# Reshaping a nanobody against a staphylococcal histidine kinase domain

A phenylalanine projected from one of the target's helices, ringed by several side chains of the starting nanobody. The target was the NatK-like C-terminal domain of a *Staphylococcus* sensor histidine kinase, and the site also took in neighbouring helices and a strand edge. All structures and changes in binding described here were predicted, not measured.

Target sequence: MVPLKDSIQTNSFKINGIERLKIRELKGLLTTKIIQAQENKIRVSVEVPDEIDHISINMIDLSRMVGIILDNAIEASLEIEDPLIQIGFMKEENSVVIIIMNKCAKDIPKVHELFQESFSTKGNNRGLGLSTLKEISESKDNVLLDTVIENHYFIQKLEIINTNRKE

Starting nanobody: EVQLVESGGGLVQPGGSLRLSCAASGRTGNVQAMGWFRQAPGKGRELVASINWRDGSTYYPDSVEGRFTISRDNAKRMVYLQMNSLRAEDTAVYYCAALAIYTLRDRTLYWGQGTQVTVSS

Predicted structure:
Amino acid sequence: MVPLKDSIQTNSFKINGIERLKIRELKGLLTTKIIQAQENKIRVSVEVPDEIDHISINMIDLSRMVGIILDNAIEASLEIEDPLIQIGFMKEENSVVIIIMNKCAKDIPKVHELFQESFSTKGNNRGLGLSTLKEISESKDNVLLDTVIENHYFIQKLEIINTNRKE
Amino acid sequence: EVQLVESGGGLVQPGGSLRLSCAASGRTGNVQAMGWFRQAPGKGRELVASINWRDGSTYYPDSVEGRFTISRDNAKRMVYLQMNSLRAEDTAVYYCAALAIYTLRDRTLYWGQGTQVTVSS
């Protein structure tokens, strides 16, 4: 039993917030990935402060992007001590923002080393021409993907800007 | 996609200075680092400066340390290379580069078209 005196553990996220996500397909995906993470001893926190019943993107594309982000977060968490994945769904005035963060071993790799690795003749030829996350997010004008690596966290913010409903 | 456009190259005397600029546009939200590479005739392309986009930390190889300075303006999405005390061996095409990370395993290196720097009497 984990002590509840740690303000970080008690103040960061509530797993119960998932009931405010009223999109069946997305809730199902999230539940499946949470179970997978917990089976691998990864702590998971979810926060959904406001009810969300619609996101302006088709559910196949959204589920693919969120699934890829969560799969990568889980994979990265298998290699560290005391892993944590934090998931937030934030309803903004003109968008829905999905934030997924995982702990990582180092804040930022040495950037000159990353440049040299990526410059090698094999960097962009290792089958990376099929990046589904990049392709899906860039194919839609109302989807913004932002990535930040800091303070031992890999943070991805997926923002879906509201549009007229067209389904 | 990220688009990079360099400017500021030209002809300069030994001991002189040049400042290169690189404008980044497009979907830059996944760019984690920017840098400058150079390629002299008949040689491979080599890194001469890089800057971490988040914390501003820099790197220089020994060949240019103390002479070259990379800097950034995040609001304008600009990266600069100040080159001082130029030598004939600094003659090259200089390329701006941006490193984007979409997952920990999925990285893309974007390139500008290059700008010529010639150091000659």
């Amino acid at each position: 039993m984990v002590p509840l005196k740690d303000s970080i553990q008690t103040n960061s996220f509530k797993i119960n917030g998932i009931e405010r996500l009223k999109i069946r397909e997305l809730k199902g995906l999230l539940t499946t990935k949470i179970i997978q993470a917990q089976e691998n001893k990864i702590r998971v926190s979810v926060e959904v402060p406001d009810e969300i019943d619609h996101i302006s993107i088709n559910m196949i594309d959204l589920s693919r992007m969120v699934g890829i982000i969560l799969d990568n977060a889980i994979e990265a968490s298998l290699e560290i001590e005391d892993p944590l994945i934090q998931i937030g769904f934030m309803k903004e005035e003109n968008s829905v923002v999905i934030i997924i963060m995982n702990k990582c071993a180092k804040d930022i790799p040495k950037v000159h080393e990353l440049f040299q690795e990526s410059f090698s003749t094999k960097g962009n030829n290792r089958g990376l021409g099929l990046s589904t996350l990049k392709e899906i997010s860039e194919s839609k004008d109302n989807v913004l993907l932002d990535t930040v690596i800091e303070n031992h966290y890999f943070i991805q913010k997926l923002e879906i800007i509201n549009t007229n409903r067209k389904e | 996609e990220v688009q990079l456009v360099e400017s500021g190259g030209g002809l300069v005397q030994p001991g002189g200075s040049l400042r290169l600029s690189c404008a980044a546009s497009g979907r830059t939200g996944n760019v984690q680092a920017m840098g400058w590479f150079r390629q002299a005739p008949g040689k491979g392309r080599e890194l001469v400066a890089s800057i971490n986009w988040r914390d501003g930390s820099t790197y220089y190889p020994d060949s240019v340390e103390g002479r070259f300075t990379i800097s950034r303006d995040n609001a304008k999405r600009m990266v600069y290379l100040q080159m001082n005390s130029l030598r004939a061996e600094d003659t090259a095409v200089y390329y701006c580069a941006a490193l984007a990370i979409y997952t920990l395993r999925d990285r893309t290196l974007y390139w500008g078209q290059g700008t010529q720097v010639t150091v000659s009497s």

Each chain is numbered sequentially, without an antibody numbering scheme. Every mutant was made from the running best, initially the starting nanobody, and compared with it.

## 1. Position 110

Changing Y to W at position 110 in CDR3 made the modelled interface deteriorate. The tyrosine had only brushed target K134 and E138, and the larger ring merely grazed K134. Binder I101 gained a backbone hydrogen bond to target T147, so the contacts offered little explanation. The starting design remained the running best.

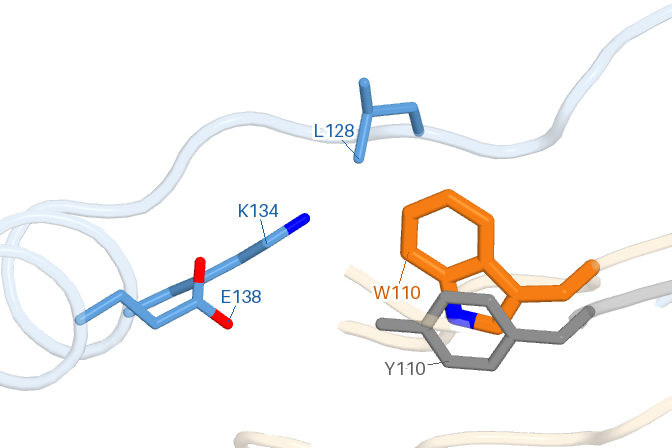
Y to W at position 110 near target K134 and E138, with the old side chain gray, the new one orange and target residues blue. The close-ups each come from a single predicted structure, whose polar contacts are dashed; the text follows the consensus of the predictions, so the two can differ.

## 2. Positions 51 and 52

With I to G at position 51 and N to D at position 52, both in CDR2, the modelled interface improved. Position 51 made no lasting target contact either way, and D52 rested against target V111 as the asparagine had. Nearby, binder R54 gained a hydrogen bond to the backbone of target P109 and packing against I149. The loop may have settled differently, though neither substitution could be credited alone. This mutant became the running best.

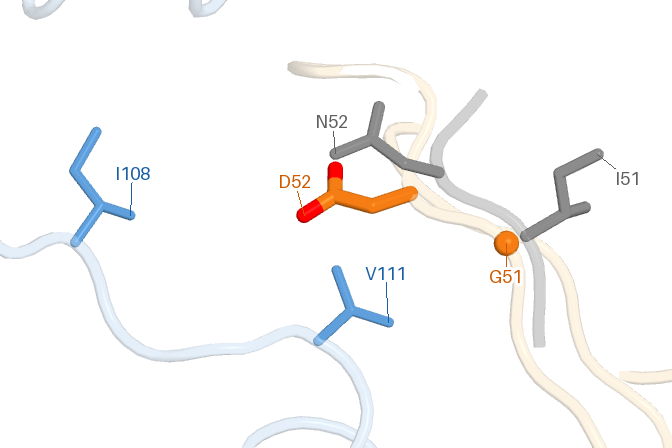
I to G at position 51 and N to D at position 52, with target I108 and V111.

## 3. Positions 27 and 50

The modelled interface deteriorated with R to Y at position 27 in CDR1 and S to I at position 50 in CDR2. The arginine had hydrogen-bonded to the backbone of target S137, K140 and V143, probably capping a helix end. The tyrosine instead lay against L144 and L145, bonding to D146 and the L145 backbone. Binder I50 kept target F115 and added H112, which binder L47 lost. Losing the cap was a plausible but unisolated cause.

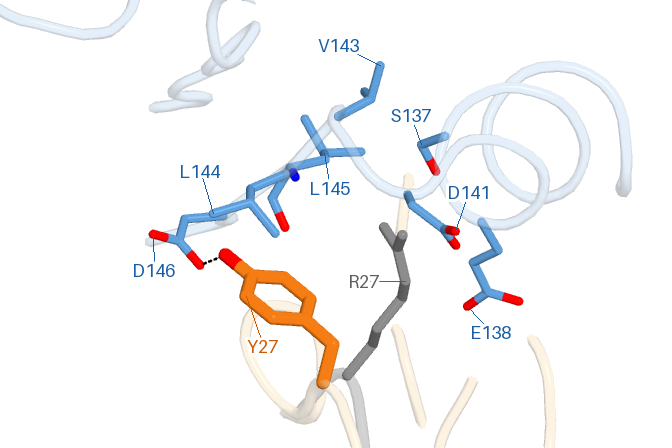
R to Y at position 27, with target S137, E138, V143, L144, L145 and D146.

## 4. Positions 59 and 107

Pairing Y to W at position 59 with R to W at position 107 worsened the modelled interface. In CDR2, W59 still lay against target H112. In CDR3, W107 exchanged a salt bridge to target E117 for packing on L114 and a hydrogen bond to S118. The charge pair may have been worth more than its replacements.

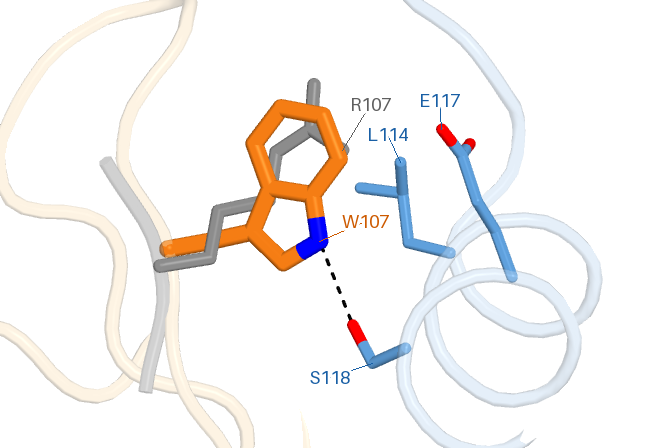
R to W at position 107, with target L114, E117 and S118.

## 5. Positions 30 and 110

After N to H at position 30 and Y to I at position 110, the modelled interface deteriorated sharply. In CDR1, N30 had hydrogen-bonded to the backbone of target L145 and T147, a job suited to its compact amide. The mutant could not be placed reliably, leaving its contacts and each substitution's share unknown.

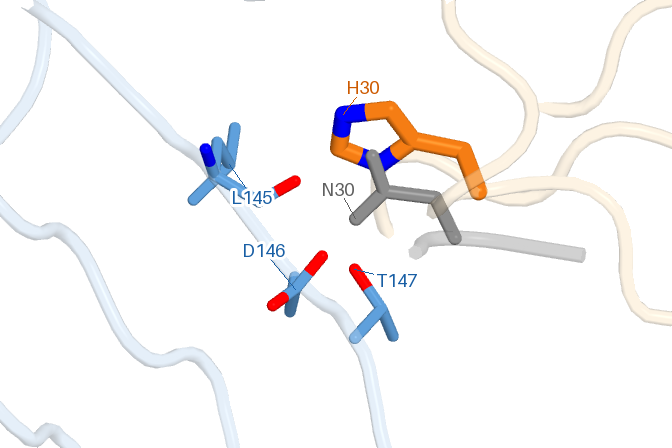
N to H at position 30, with target L145, D146 and T147.

## 6. Position 103

Substituting T to K at position 103 in CDR3 gave a poorer modelled interface. The threonine had nestled against target N72 and L133. The lysine kept N72 and formed a salt bridge with E75, but binder R105 lost its own bridge to that glutamate. The new charge apparently displaced an existing partner.

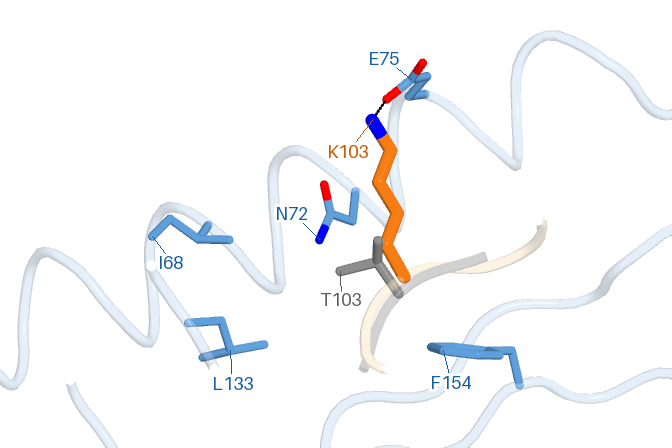
T to K at position 103, with target N72, E75 and L133.

## 7. Positions 29 and 102

A large deterioration of the modelled interface followed G to L at position 29 and Y to W at position 102. In CDR1, G29 had paired backbone to backbone with target T147. The leucine lay on L144 instead, and binder N30 lost its bond to the T147 backbone too. In CDR3, W102 packed more widely, adding target L133 and L145, but gave up the tyrosine's hydrogen bond to E138. Either substitution could have been costly.

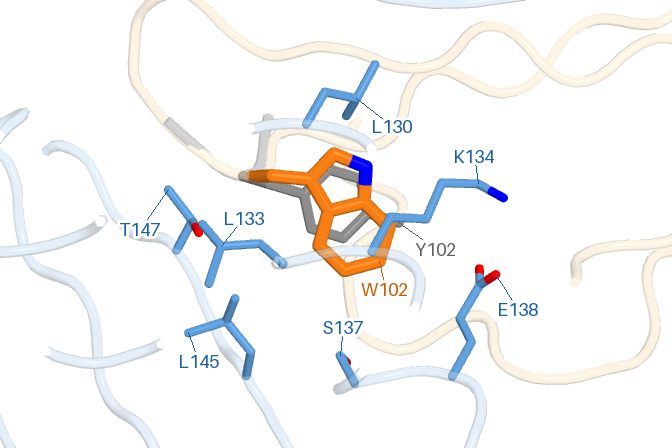
Y to W at position 102, with target L133, K134, E138 and L145.

## 8. Position 108

The modelled interface declined with T to Q at position 108 in CDR3. The threonine had leaned on target K134, whereas the longer, more flexible glutamine only skimmed R126. That lost packing may have outweighed a new contact between binder I101 and target F154.

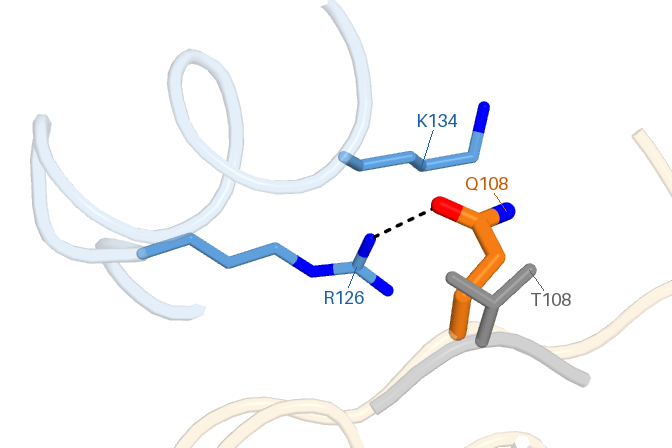
T to Q at position 108, with target R126 and K134.

## 9. Position 29

On its own, G to T at position 29 caused the modelled interface to deteriorate greatly. The backbone bond to target T147 vanished, and the threonine scarcely reached L145 and D146. Binder Q32 and I101 both came away from target I149. Glycine's small size or backbone freedom probably let CDR1 lie along the strand.

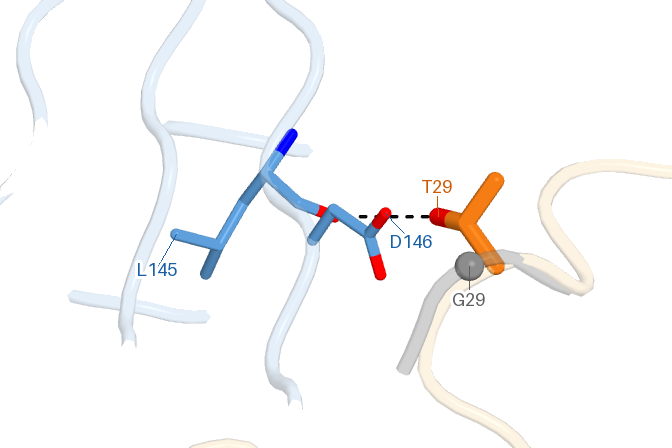
G to T at position 29, with target L145 and D146.

## 10. Positions 29 and 107

Combining G to H at position 29 with R to Y at position 107 left the modelled interface far worse. No dependable binding arrangement emerged. The mutant lacked both the glycine that had paired with target T147 and the charge that had met E117, and their effects could not be separated.

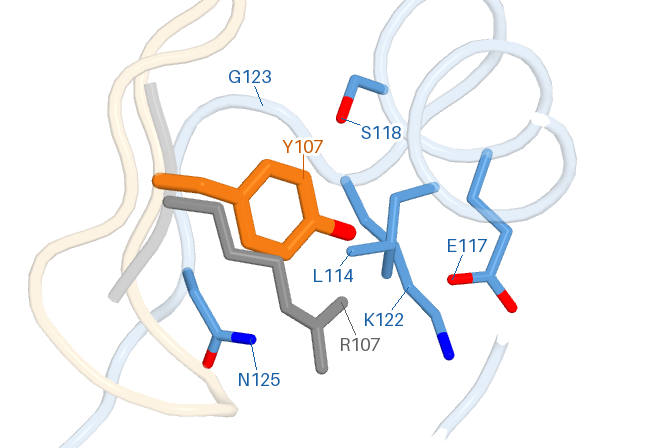
R to Y at position 107, with target L114, E117 and S118.

## 11. Position 32

With Q to S at position 32 in CDR1, the modelled interface deteriorated markedly. The glutamine had hydrogen-bonded to the backbone of target T147 and lain against I149. Serine, presumably too short, held no contact. Binder G29 also lost its bond to T147, suggesting that these strand contacts supported one another.

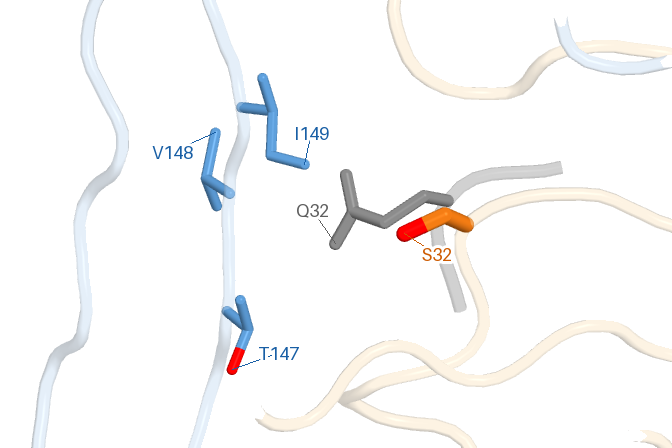
Q to S at position 32, with target T147, V148 and I149.

## 12. Position 101

Introducing I to R at position 101 in CDR3 set the modelled interface back. The isoleucine had packed against target I149, while the arginine only brushed I108, L114, T147 and I149. A long, charged side chain probably fitted this largely hydrophobic patch poorly, despite new contacts from binder Y102 and D106 to target L130.

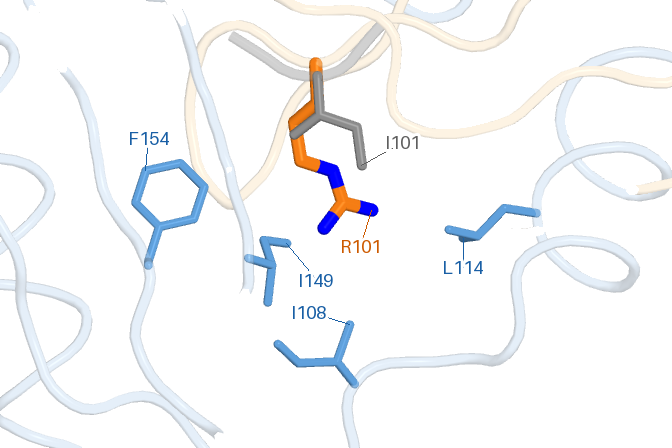
I to R at position 101, with target I108, L114, I149 and F154.

## 13. Positions 29 and 105

The modelled interface deteriorated steeply with G to S at position 29 and R to K at position 105. In CDR3, the lysine preserved the salt bridge to target E75. The serine bonded to the backbone of target L145, but the pairing with T147 was gone. Given the earlier threonine result, position 29 was the likelier cause.

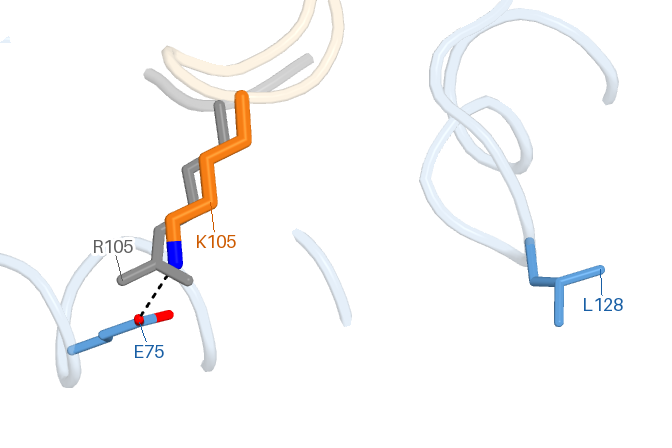
R to K at position 105, with target E75 and L128.

## 14. Positions 32 and 52

Together, Q to H at position 32 and D to S at position 52 made the modelled interface deteriorate. The histidine kept the bond to the target T147 backbone and packed along T147, V148 and I149, while binder S52 stayed against V111. As with serine at position 32, however, binder G29 lost its bond to T147, which may have offset the extra packing.

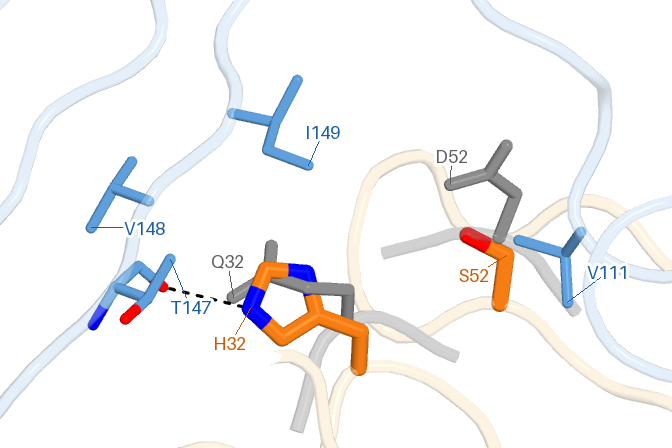
Q to H at position 32 and D to S at position 52, with target V111, T147, V148 and I149.

## 15. Position 102

Changing Y to D at position 102 degraded the modelled interface severely, and no trustworthy pose remained. The tyrosine had packed on target K134, hydrogen-bonded to E138 and reached Q156 through its backbone. Aspartate removed the ring and may have put a negative charge uncomfortably near E138.

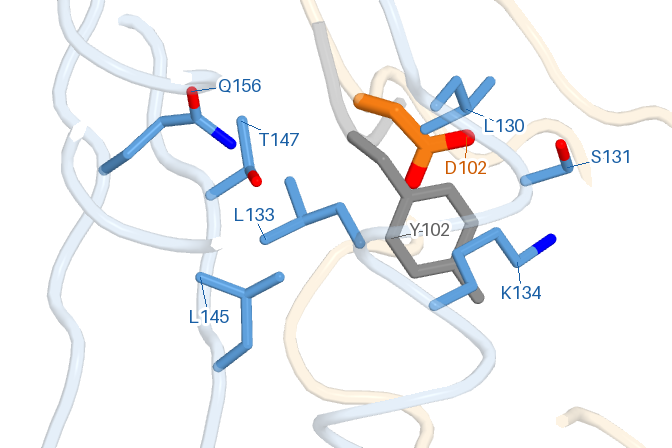
Y to D at position 102, with target L133, K134, L145 and Q156.

## 16. Position 110

A large deterioration in the modelled interface came with Y to R at position 110. Where the tyrosine had made only glancing contact, the arginine brought a positive charge close to target K134. Repulsion may have shifted the binder, since its N30 lost the T147 backbone bond and its Q32 and I101 left I149.

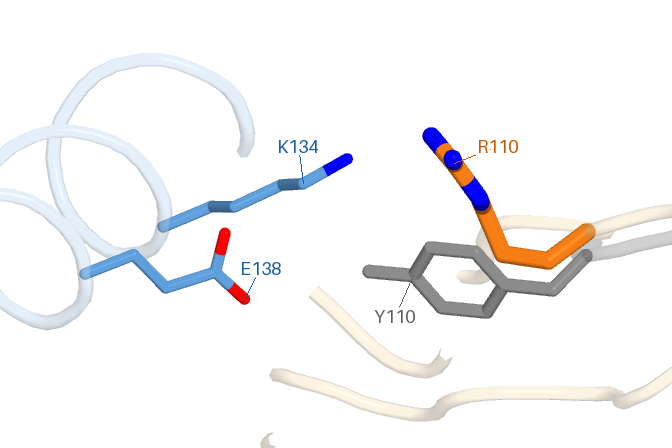
Y to R at position 110, with target K134 and E138.

## 17. Position 97

With A to I at position 97, at the base of CDR3, the modelled interface improved. The alanine had hardly reached target F115, whereas the isoleucine packed against both F115 and F119. Its branched hydrocarbon probably filled spare room beside the rings, although binder F37 lost contact with F115. This mutant became the running best.

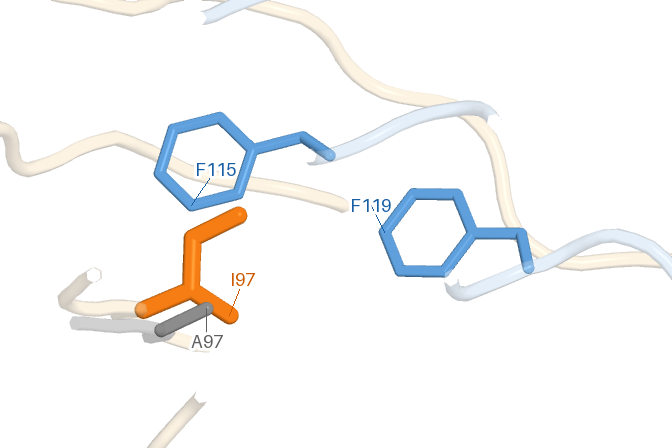
A to I at position 97, with target F115 and F119.

## What the target favored

The best design overall carried I to G at position 51, N to D at position 52 and A to I at position 97. Its interface was confidently modelled, and its predicted binding improved on the start.

Final nanobody: EVQLVESGGGLVQPGGSLRLSCAASGRTGNVQAMGWFRQAPGKGRELVASGDWRDGSTYYPDSVEGRFTISRDNAKRMVYLQMNSLRAEDTAVYYCIALAIYTLRDRTLYWGQGTQVTVSS

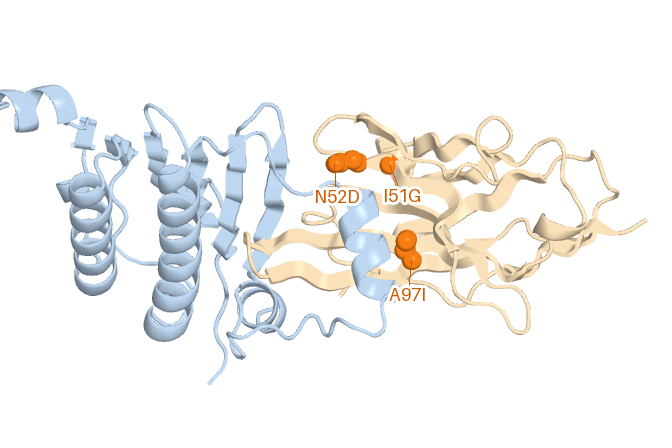
The final complex, with the target pale blue, the binder pale orange and side chains that differ from the start as orange spheres.

Along the target strand, the predictions favored glycine at binder position 29 and glutamine at 32, with N30 also bonding to the T147 backbone. Every mutant that replaced G29 fared far worse. Hydrophobic surfaces suited aliphatic partners: I97 against target F115 and F119, and I101 against I149.

Elsewhere, the predictions favored tyrosine at 102 beside target K134 and E138, tyrosine at 110, and compact threonines at 103 and 108. G51 and D52 were supported only as a pair. Binder R27 at the helix end, R105 at target E75 and R107 near E117 appeared worth keeping, though none was changed alone.

The predictions disfavored a positive charge at 110 or 101, a negative one at 102, a competitor for target E75, and extra bulk gained at the expense of an existing hydrogen bond or salt bridge.